The starting design is an antibody Fv set against a cysteine-rich CPCC domain-containing protein from Tenericutes bacterium ADurb.BinA124. All structures and binding outcomes here come from computation, and none has been measured.

Target sequence: MEEQRIKDGMKECMVCHNFTLPKKSKFEICEICKWQNDEVAHDNPDEPSGGPNEMSLNEARKAWREGRPIK

Starting design: VH: QVKLVESGGGVVQPGRSLRLSCEASGFTDEAFLDHWVRQAPGKGLEWVAVIFYSGSLKYYADSVKGRFTISRDNSKNTVFMQMDSLRAEDTAVYYCHRTGVGPGSPFNYWGQGTLVTVSS VL: DIQMTQSPSTLSASVGDRVTITCRASQFIDEFLAWYQQKPGKAPKLLIYKASTLQSGVPSRFSGSGSETHFTLTISSLQPDDVATYYCQEYYLIESTFGQGTKVEIK

Co-folded model of the target and the binder:
Amino acid sequence: MEEQRIKDGMKECMVCHNFTLPKKSKFEICEICKWQNDEVAHDNPDEPSGGPNEMSLNEARKAWREGRPIK
Amino acid sequence: QVKLVESGGGVVQPGRSLRLSCEASGFTDEAFLDHWVRQAPGKGLEWVAVIFYSGSLKYYADSVKGRFTISRDNSKNTVFMQMDSLRAEDTAVYYCHRTGVGPGSPFNYWGQGTLVTVSS
Amino acid sequence: DIQMTQSPSTLSASVGDRVTITCRASQFIDEFLAWYQQKPGKAPKLLIYKASTLQSGVPSRFSGSGSETHFTLTISSLQPDDVATYYCQEYYLIESTFGQGTKVEIK
């Protein structure tokens, strides 16, 4: 399982890998790629979590790579 | 026609400050990133700083962290870089570079640069 | 912190030669690599983005390939107008990094 890294007091977005989230983020939205942080989605990356994002983590990663909106 | 115009370069002594400006015109409603990229005489390109179009996210190269501050005023379509505690190694042409957000955008525009010389 | 290692530093070739420049990333960057051309006294010009997508208006003799950590820029038949310095840039992270540059000269 990938762990969210911390750098300079900020937490990694698991879609775009930039450090855009507050250190204690539970559900903050990455300003760069618009993925909403969600530990359940990170634990089950091929499944939608039923949480704030419509996409699974891996669906969102594909959308980001292809230049499509993350929902 | 889109345009980026840098200003504020000049000659200063080490330890002094300068403020660079980059005025953008002709751009439409799109999310973007504004970067400063510098090039020392006879050297390669070095990324320096970036600010998100909202102004809330800012990142710096380690070489300038703590000395340089990027900011923006969207009412003036202008990005700034405050350069404090300047050193001889900061001597460079400074380019304003605007890109799209995300990997698939062809959005890529450069200003013509402004020269900063730091010497005693 | 991603390091970009570009080679060679200087390349000398004849008109019509096939020229290849390489760029290596210190970690995975997917296809998020750009190539720029810069002539003296001018701002850089984007040639290729997303590793292999040619920017509008760039001659078809330029091509890019690669993914993950190893990338190439190829000029299929070097022309006098291609004398310039070439840079790769990763933009996988917002804190992007340029390669050191390759100066291309005509023999």
């Amino acid at each position: 399982m990938e762990e969210q890294r911390i750098k300079d007091g900020m937490k990694e977005c698991m879609v775009c890998h930039n450090f855009t989230l507050p250190k204690k983020s539970k559900f903050e939205i990455c300003e760069i790629c618009k993925w909403q942080n969600d530990e359940v989605a990170h634990d089950n990356p091929d499944e939608p979590s039923g949480g704030p994002n419509e996409m699974s983590l891996n669906e969102a990663r594909k959308a980001w790579r292809e230049g499509r909106p993350i929902k | 026609q889109v345009k980026l115009v840098e200003s504020g370069g000049g000659v200063v002594q080490p330890g002094r400050s300068l403020r660079l400006s980059c005025e953008a015109s002709g751009f439409t409603d799109e999310a973007f990133l504004d970067h400063w990229v510098r090039q020392a005489p006879g050297k390669g390109l070095e990324w320096v700083a970036v600010i998100f179009y909202s102004g809330s996210l800012k990142y710096y190269a380690d070489s300038v962290k703590g000395r340089f501050t990027i900011s923006r005023d969207n009412s003036k379509n202008t990005v700034f870089m405050q350069m404090d505690s300047l050193r001889a190694e900061d001597t460079a042409v400074y380019y304003c570079h605007r890109t799209g957000v995300g990997p698939g955008s062809p959005f890529n525009y450069w200003g013509q640069g402004t020269l900063v010389t730091v010497s005693s | 912190d991603i390091q970009m290692t570009q080679s060679p530093s200087t390349l000398s070739a004849s008109v019509g030669d096939r020229v290849t420049i390489t760029c290596r990333a210190s970690q995975f960057i997917d296809e998020f690599l750009a190539w720029y051309q810069q002539k003296p006294g001018k701002a850089p010009k984007l040639l290729i983005y997303k590793a292999s997508t040619l920017q509008s208006g760039v001659p078809s003799r330029f091509s890019g390939s690669g993914s993950e950590t190893h990338f190439t820029l190829t000029i299929s038949s070097l022309q006098p107008d291609d004398v310039a310095t070439y840079y790769c840039q990763e933009y996988y992270l917002i804190e992007s990094t340029f390669g050191q540059g390759t100066k291309v000269e005509i023999k």

Residues are numbered sequentially along each chain, with H: marking the heavy chain, L: the light chain and no prefix the target.

CDR-H2 gathers around the loop residues E31 and I32: H:F52 and H:L57 rest against both, while H:S54 and H:S56 hydrogen-bond to E31. H:Y59 bonds to the F19 backbone, and framework residue H:K65 pairs with D8. In CDR-H3, H:V101 meets I32 and H:P103 lies against the helical W64 and R65.

R65 also contacts L:F32, forms a salt bridge with L:D30 and accepts a backbone hydrogen bond from L:K50. In CDR-L3, L:Y92 and L:L93 cover H17, L:I94 touches N18 and I32, and L:E95 pairs with K7. This design is the first running best.

With H:S54A, H:G102T and L:Y92R installed, the first candidate is predicted to be an equivalent binder. Alanine cannot keep serine's hydrogen bond to E31, and arginine only grazes H17, where tyrosine lay snugly. Threonine adds contact with W64, however, and L:L93 reaches N18, so gains may offset losses.

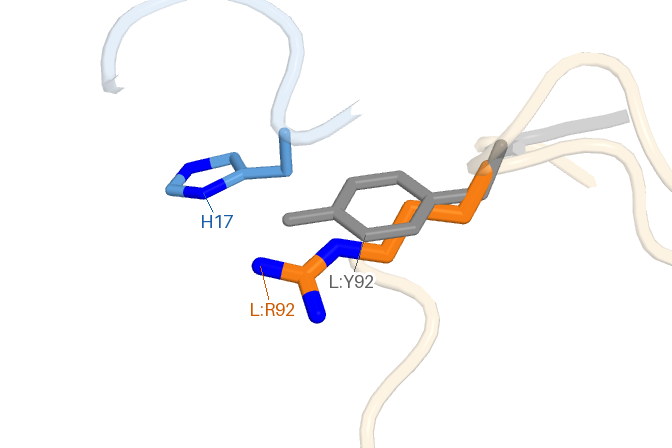
L:Y92R beside H17, with the old side chain in gray, the new one in orange and the target in blue. Only one of the repeated predictions is pictured each time, with dashes for its possible hydrogen bonds; the discussion ignores those that don't recur across predictions.

Versus the running best, L:D30Q is predicted to bind worse. The CDR-L1 aspartate sits against R65 and complements its positive charge, whereas neutral glutamine hardly reaches it. The lost salt bridge is the likely cost.

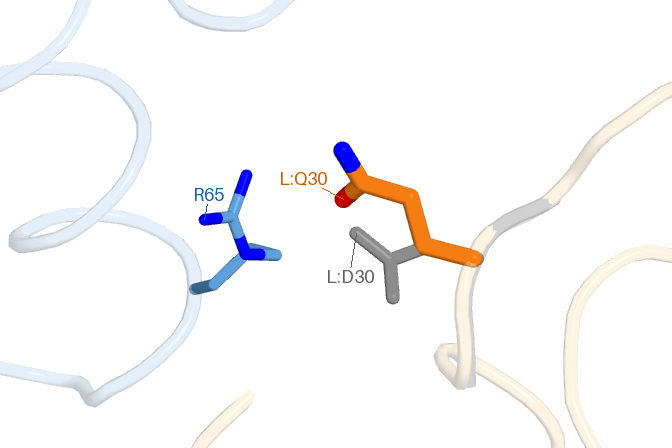
L:D30Q next to R65.

Predicted affinity following H:F52Y is essentially unchanged. The ring stays against E31 and I32, and its new hydroxyl bonds to the E31 backbone. An added hydrogen bond need not help, since both partners must give up bonds to water.

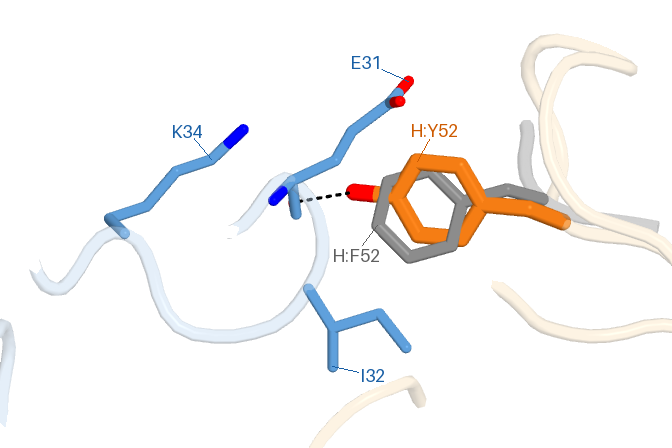
H:F52Y with E31, I32 and K34.

With L:E95D in place, the model expects an equivalent binder. Aspartate keeps the charge but is a carbon shorter, and the salt bridge to K7 fades to a marginal contact. This pair apparently contributes less than the one at R65.

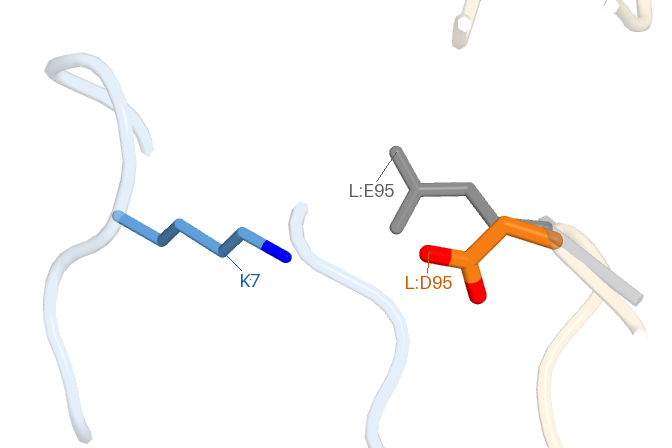
L:E95D near K7.

Against the running best, L:Y92F with L:I94P is computed to bind far worse. No reliable placement emerges, so the new contacts are unknown. Phenylalanine keeps the ring that lay on H17, but proline replaces a residue that nestled against N18 and I32 and bonded to N18 through its backbone. Proline lacks an amide hydrogen and constrains the loop, making it the likelier cause.

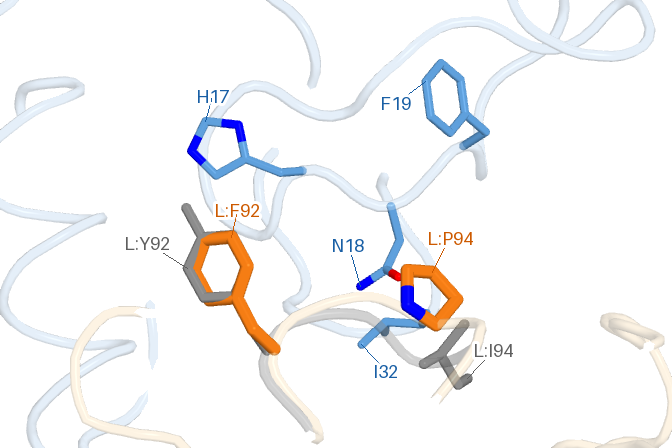
L:I94P and L:Y92F laid onto the earlier design's pose, with H17, N18, F19 and I32.

Modelled affinity following H:F52L turns out higher. Leucine keeps the contact with E31 but loses phenylalanine's contact with I32, so the contacts do not explain the gain. Perhaps a smaller, aliphatic side chain fits more easily than either ring. H:F52L enters the running best.

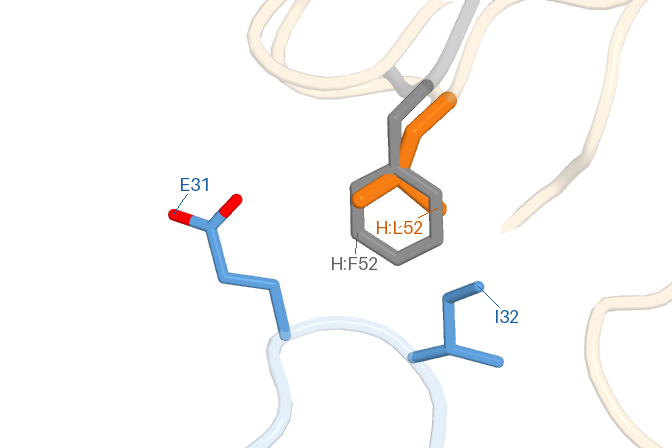
H:F52L beside E31 and I32.

With L:Y92F alone added, the candidate is expected to be an equivalent binder. The ring still lies on H17, and L:D1 picks up a salt bridge with K7. The hydroxyl seems dispensable, which strengthens the case against proline in the earlier pair.

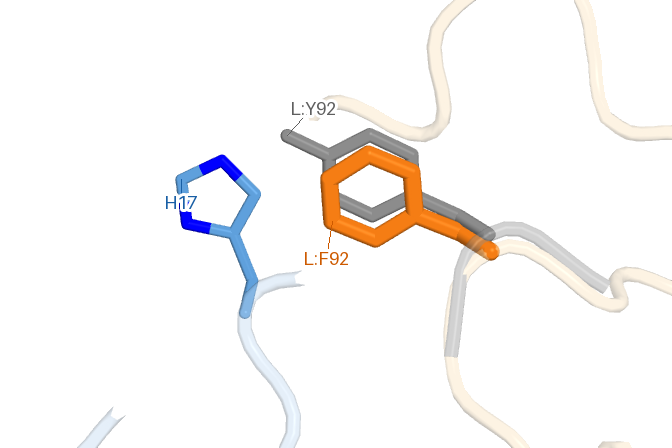
L:Y92F next to H17.

Versus the running best, H:G102N, L:E31G and L:Y92F together are predicted to bind about equally well. Asparagine reaches G67, where glycine only skimmed W64. Neither residue at light position 31 holds a lasting contact, and the ring on H17 remains. L:K50 loses its bond to the R65 backbone, possibly cancelling any gain.

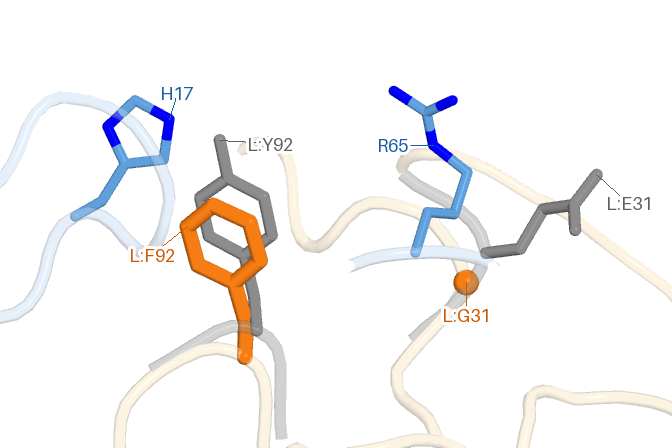
L:Y92F and L:E31G with H17 and R65.

Computed affinity following H:V101G and H:G102N is about the same. Removing valine leaves only slight contact with I32, which H:L57 also releases, while asparagine settles against W64 and G67. CDR-H3 seems to trade one patch for another.

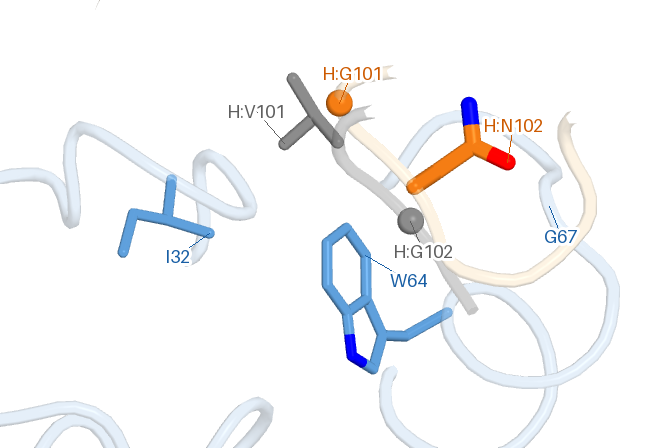
H:V101G and H:G102N with I32, W64 and G67.

With H:L52F, H:V101G and H:G104L installed, the prediction is a far inferior binder. The restored phenylalanine meets I32 instead of E31, H:L57 shifts the opposite way, and position 101 leaves the target. Leucine at 104 reaches W64, where glycine brushed R65. Undoing H:F52L probably costs something and the new leucine may crowd the helix, but their shares cannot be separated.

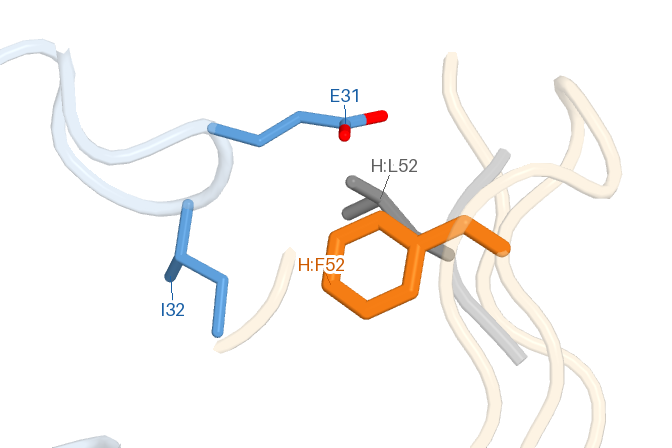
H:L52F beside E31 and I32.

Compared with the running best, H:G102N, H:G104A and L:F32I are predicted to bind better. Asparagine now hydrogen-bonds to the W64 backbone while lying against W64 and G67, and alanine's methyl group reaches E66. Isoleucine gives up phenylalanine's contact with R65, and the H:K65 salt bridge to D8, which had lapsed, returns. A closer fit of CDR-H3 to the helix end is plausible, though no single mutation can be credited. All three are carried forward.

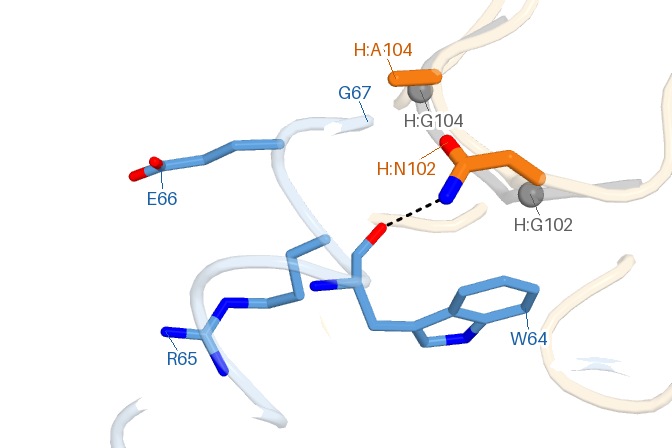
H:G102N and H:G104A with W64, R65, E66 and G67.

Predicted affinity following H:P103G and L:E95P is lower. Glycine loses proline's contact with W64, and the new proline in CDR-L3 cannot pair with K7. H:V101 also leaves I32, H:N102 leaves G67 and L:Y92 leaves H17. Since weakening the K7 pair was tolerated earlier, altered loop shape is a likelier explanation than lost charge, and either mutation could cause it.

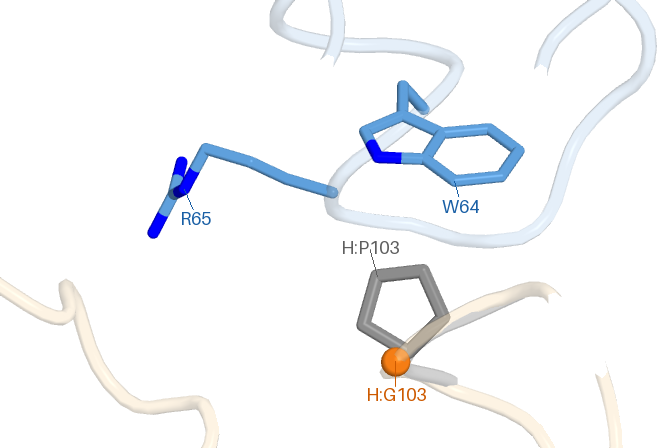
H:P103G near W64 and R65.

With H:V101G and L:E31G installed, the candidate is modelled as a superior binder. Valine's contact with I32 dwindles, and the light-chain glycine, replacing a glutamate with no stable partner, just brushes R65. The gains lie elsewhere: H:P103 and the L:D30 backbone engage R65, and H:S54 regains its bond to E31, although H:N102 and L:K50 lose their bonds to the target backbone.

The glycines may let the loops settle around R65. Each has appeared before in candidates that brought no gain, so their value seems to depend on the surrounding sequence. Both join the running best.

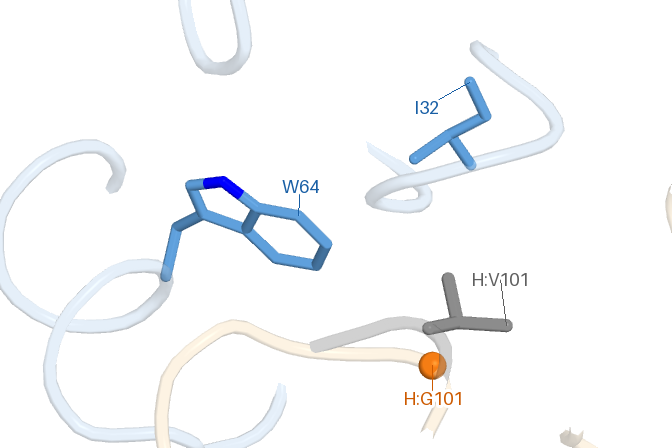
H:V101G with I32 and W64.

Versus the running best, H:L52F, H:Y59H and H:A104L are expected to bind far worse, and the model cannot place the Fv with confidence. The mutations replace a leucine now touching both E31 and I32, the tyrosine bonded to the F19 backbone, and the alanine against E66. Histidine may be too short for that bond. Phenylalanine at 52 and leucine at 104 have now accompanied a large drop twice, but always together.

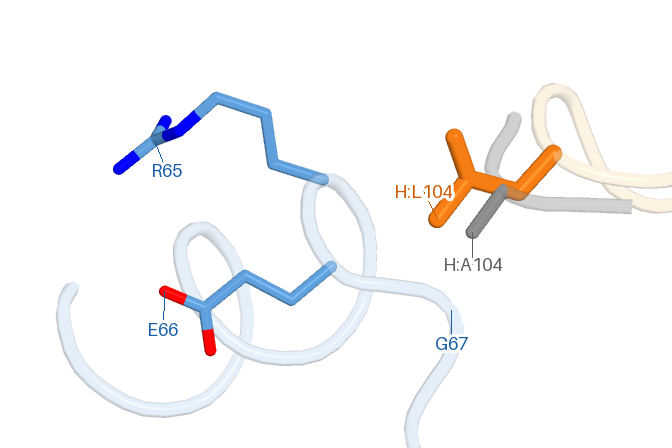
H:A104L beside R65, E66 and G67.

Computed affinity following H:L57F, L:Y92E and L:L93Y is far lower, again without a dependable structure. H:L57 rests on T20 in the running best, where both light-chain residues cover H17 and L:Y92 also hydrogen-bonds to it. Two bulkier side chains and a new charge could disturb both patches, but the cause stays unresolved.

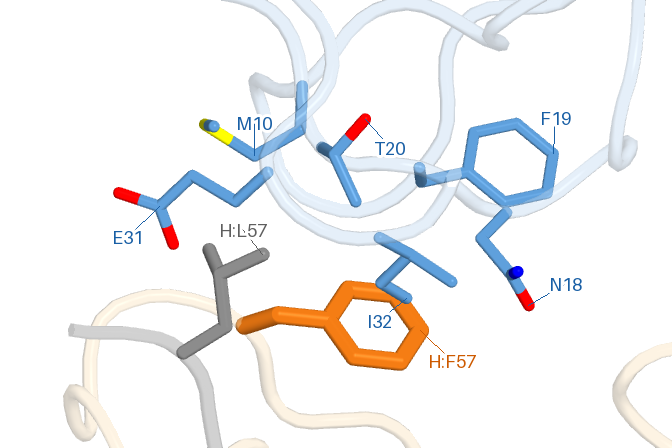
H:L57F with M10, N18, F19, T20, E31 and I32.

With H:L57F and H:N102I installed, the model predicts a far inferior binder. Phenylalanine keeps T20 and extends to E31, while H:L52 loses I32. Isoleucine retains W64 but drops asparagine's contact with G67. The ring may crowd CDR-H2, and a branched hydrocarbon may suit the exposed backbone at the helix end less well than an amide.

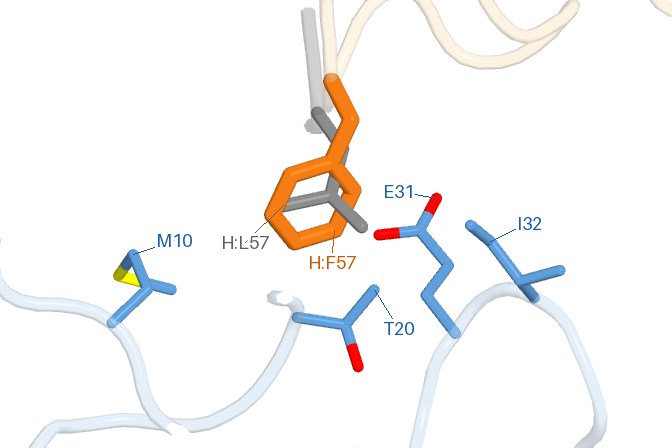
H:L57F with M10, T20, E31 and I32.

Relative to the running best, H:L57Y is predicted to bind worse. Tyrosine adds I32 to leucine's contact with T20, but H:S54 loses its bond to E31 and H:Y59 turns from the F19 backbone to K7. This single mutation supports the inference that a ring at 57 unsettles its neighbours, consistent with both phenylalanine candidates.

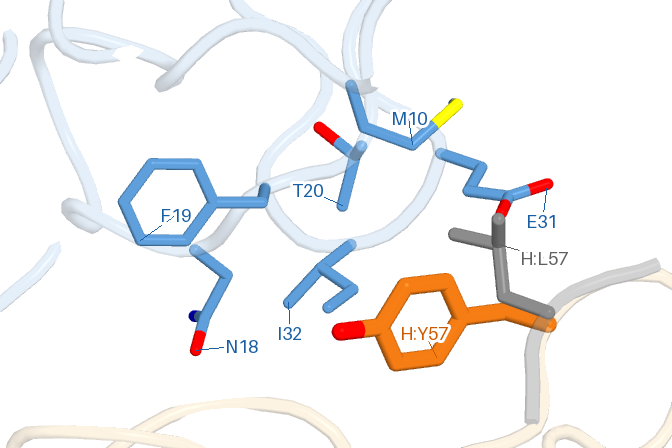
H:L57Y with M10, N18, F19, T20, E31 and I32.

Modelled affinity following H:G101W and L:I94N turns out far lower. Tryptophan presses against I32 and W64, which glycine only skimmed. Asparagine preserves isoleucine's contact and backbone bond with N18 but loses I32. L:K50 no longer sits near the like-charged R65, a relief that is evidently insufficient. Excess bulk at 101, lost hydrophobic contact at 94, or both may be responsible.

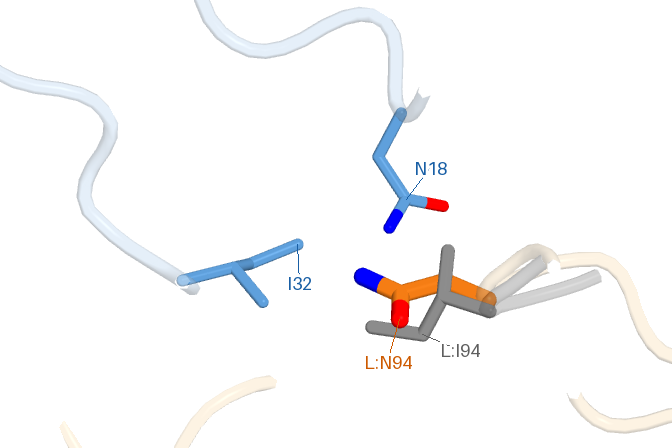
L:I94N beside N18 and I32.

The best design overall carries H:F52L, H:V101G, H:G102N, H:G104A, L:E31G and L:F32I. It is predicted to bind far better than the start, with a confidently modelled interface in which L:I32 now touches R65.

Final design: VH: QVKLVESGGGVVQPGRSLRLSCEASGFTDEAFLDHWVRQAPGKGLEWVAVILYSGSLKYYADSVKGRFTISRDNSKNTVFMQMDSLRAEDTAVYYCHRTGGNPASPFNYWGQGTLVTVSS VL: DIQMTQSPSTLSASVGDRVTITCRASQFIDGILAWYQQKPGKAPKLLIYKASTLQSGVPSRFSGSGSETHFTLTISSLQPDDVATYYCQEYYLIESTFGQGTKVEIK

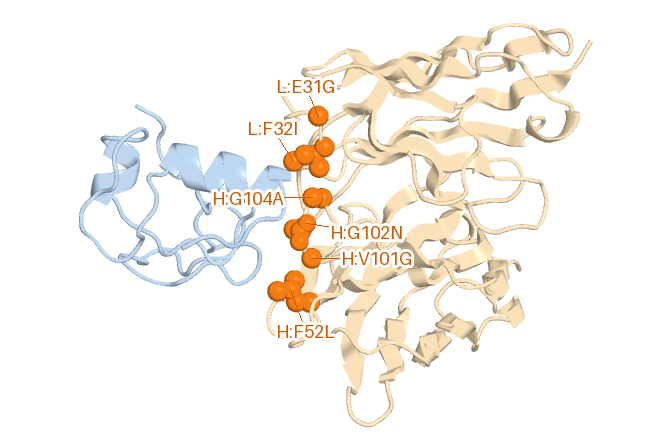
The final complex, with the target in pale blue, the binder in pale orange and the side chains that differ from the start as orange spheres.

At the W64 to G67 patch, the predictions favor an acidic L:D30 facing R65 and a compact CDR-H3 with glycine at 101, asparagine at 102, proline at 103 and alanine at 104, a set supported only through combined mutations. Around E31, I32 and T20, they favor leucine over aromatic rings at heavy positions 52 and 57, with the hydroxyls of H:S54, H:S56 and H:Y59 bonding to E31 and the F19 backbone. Along H17 and N18, they support tyrosine or phenylalanine at light position 92, beside the hydrophobic L:L93 and L:I94, while the salt bridge to K7 appears less important.

The clearest changes to avoid are neutralizing L:D30 and putting a ring at heavy position 57. Bulky residues at heavy 101 or 104, isoleucine at 102, glycine at 103, and proline or asparagine at light 94 are also suspect, though none was tried alone. In these predictions, modest side chains that preserve their neighbours' contacts generally fare better than large ones that reach more of the target.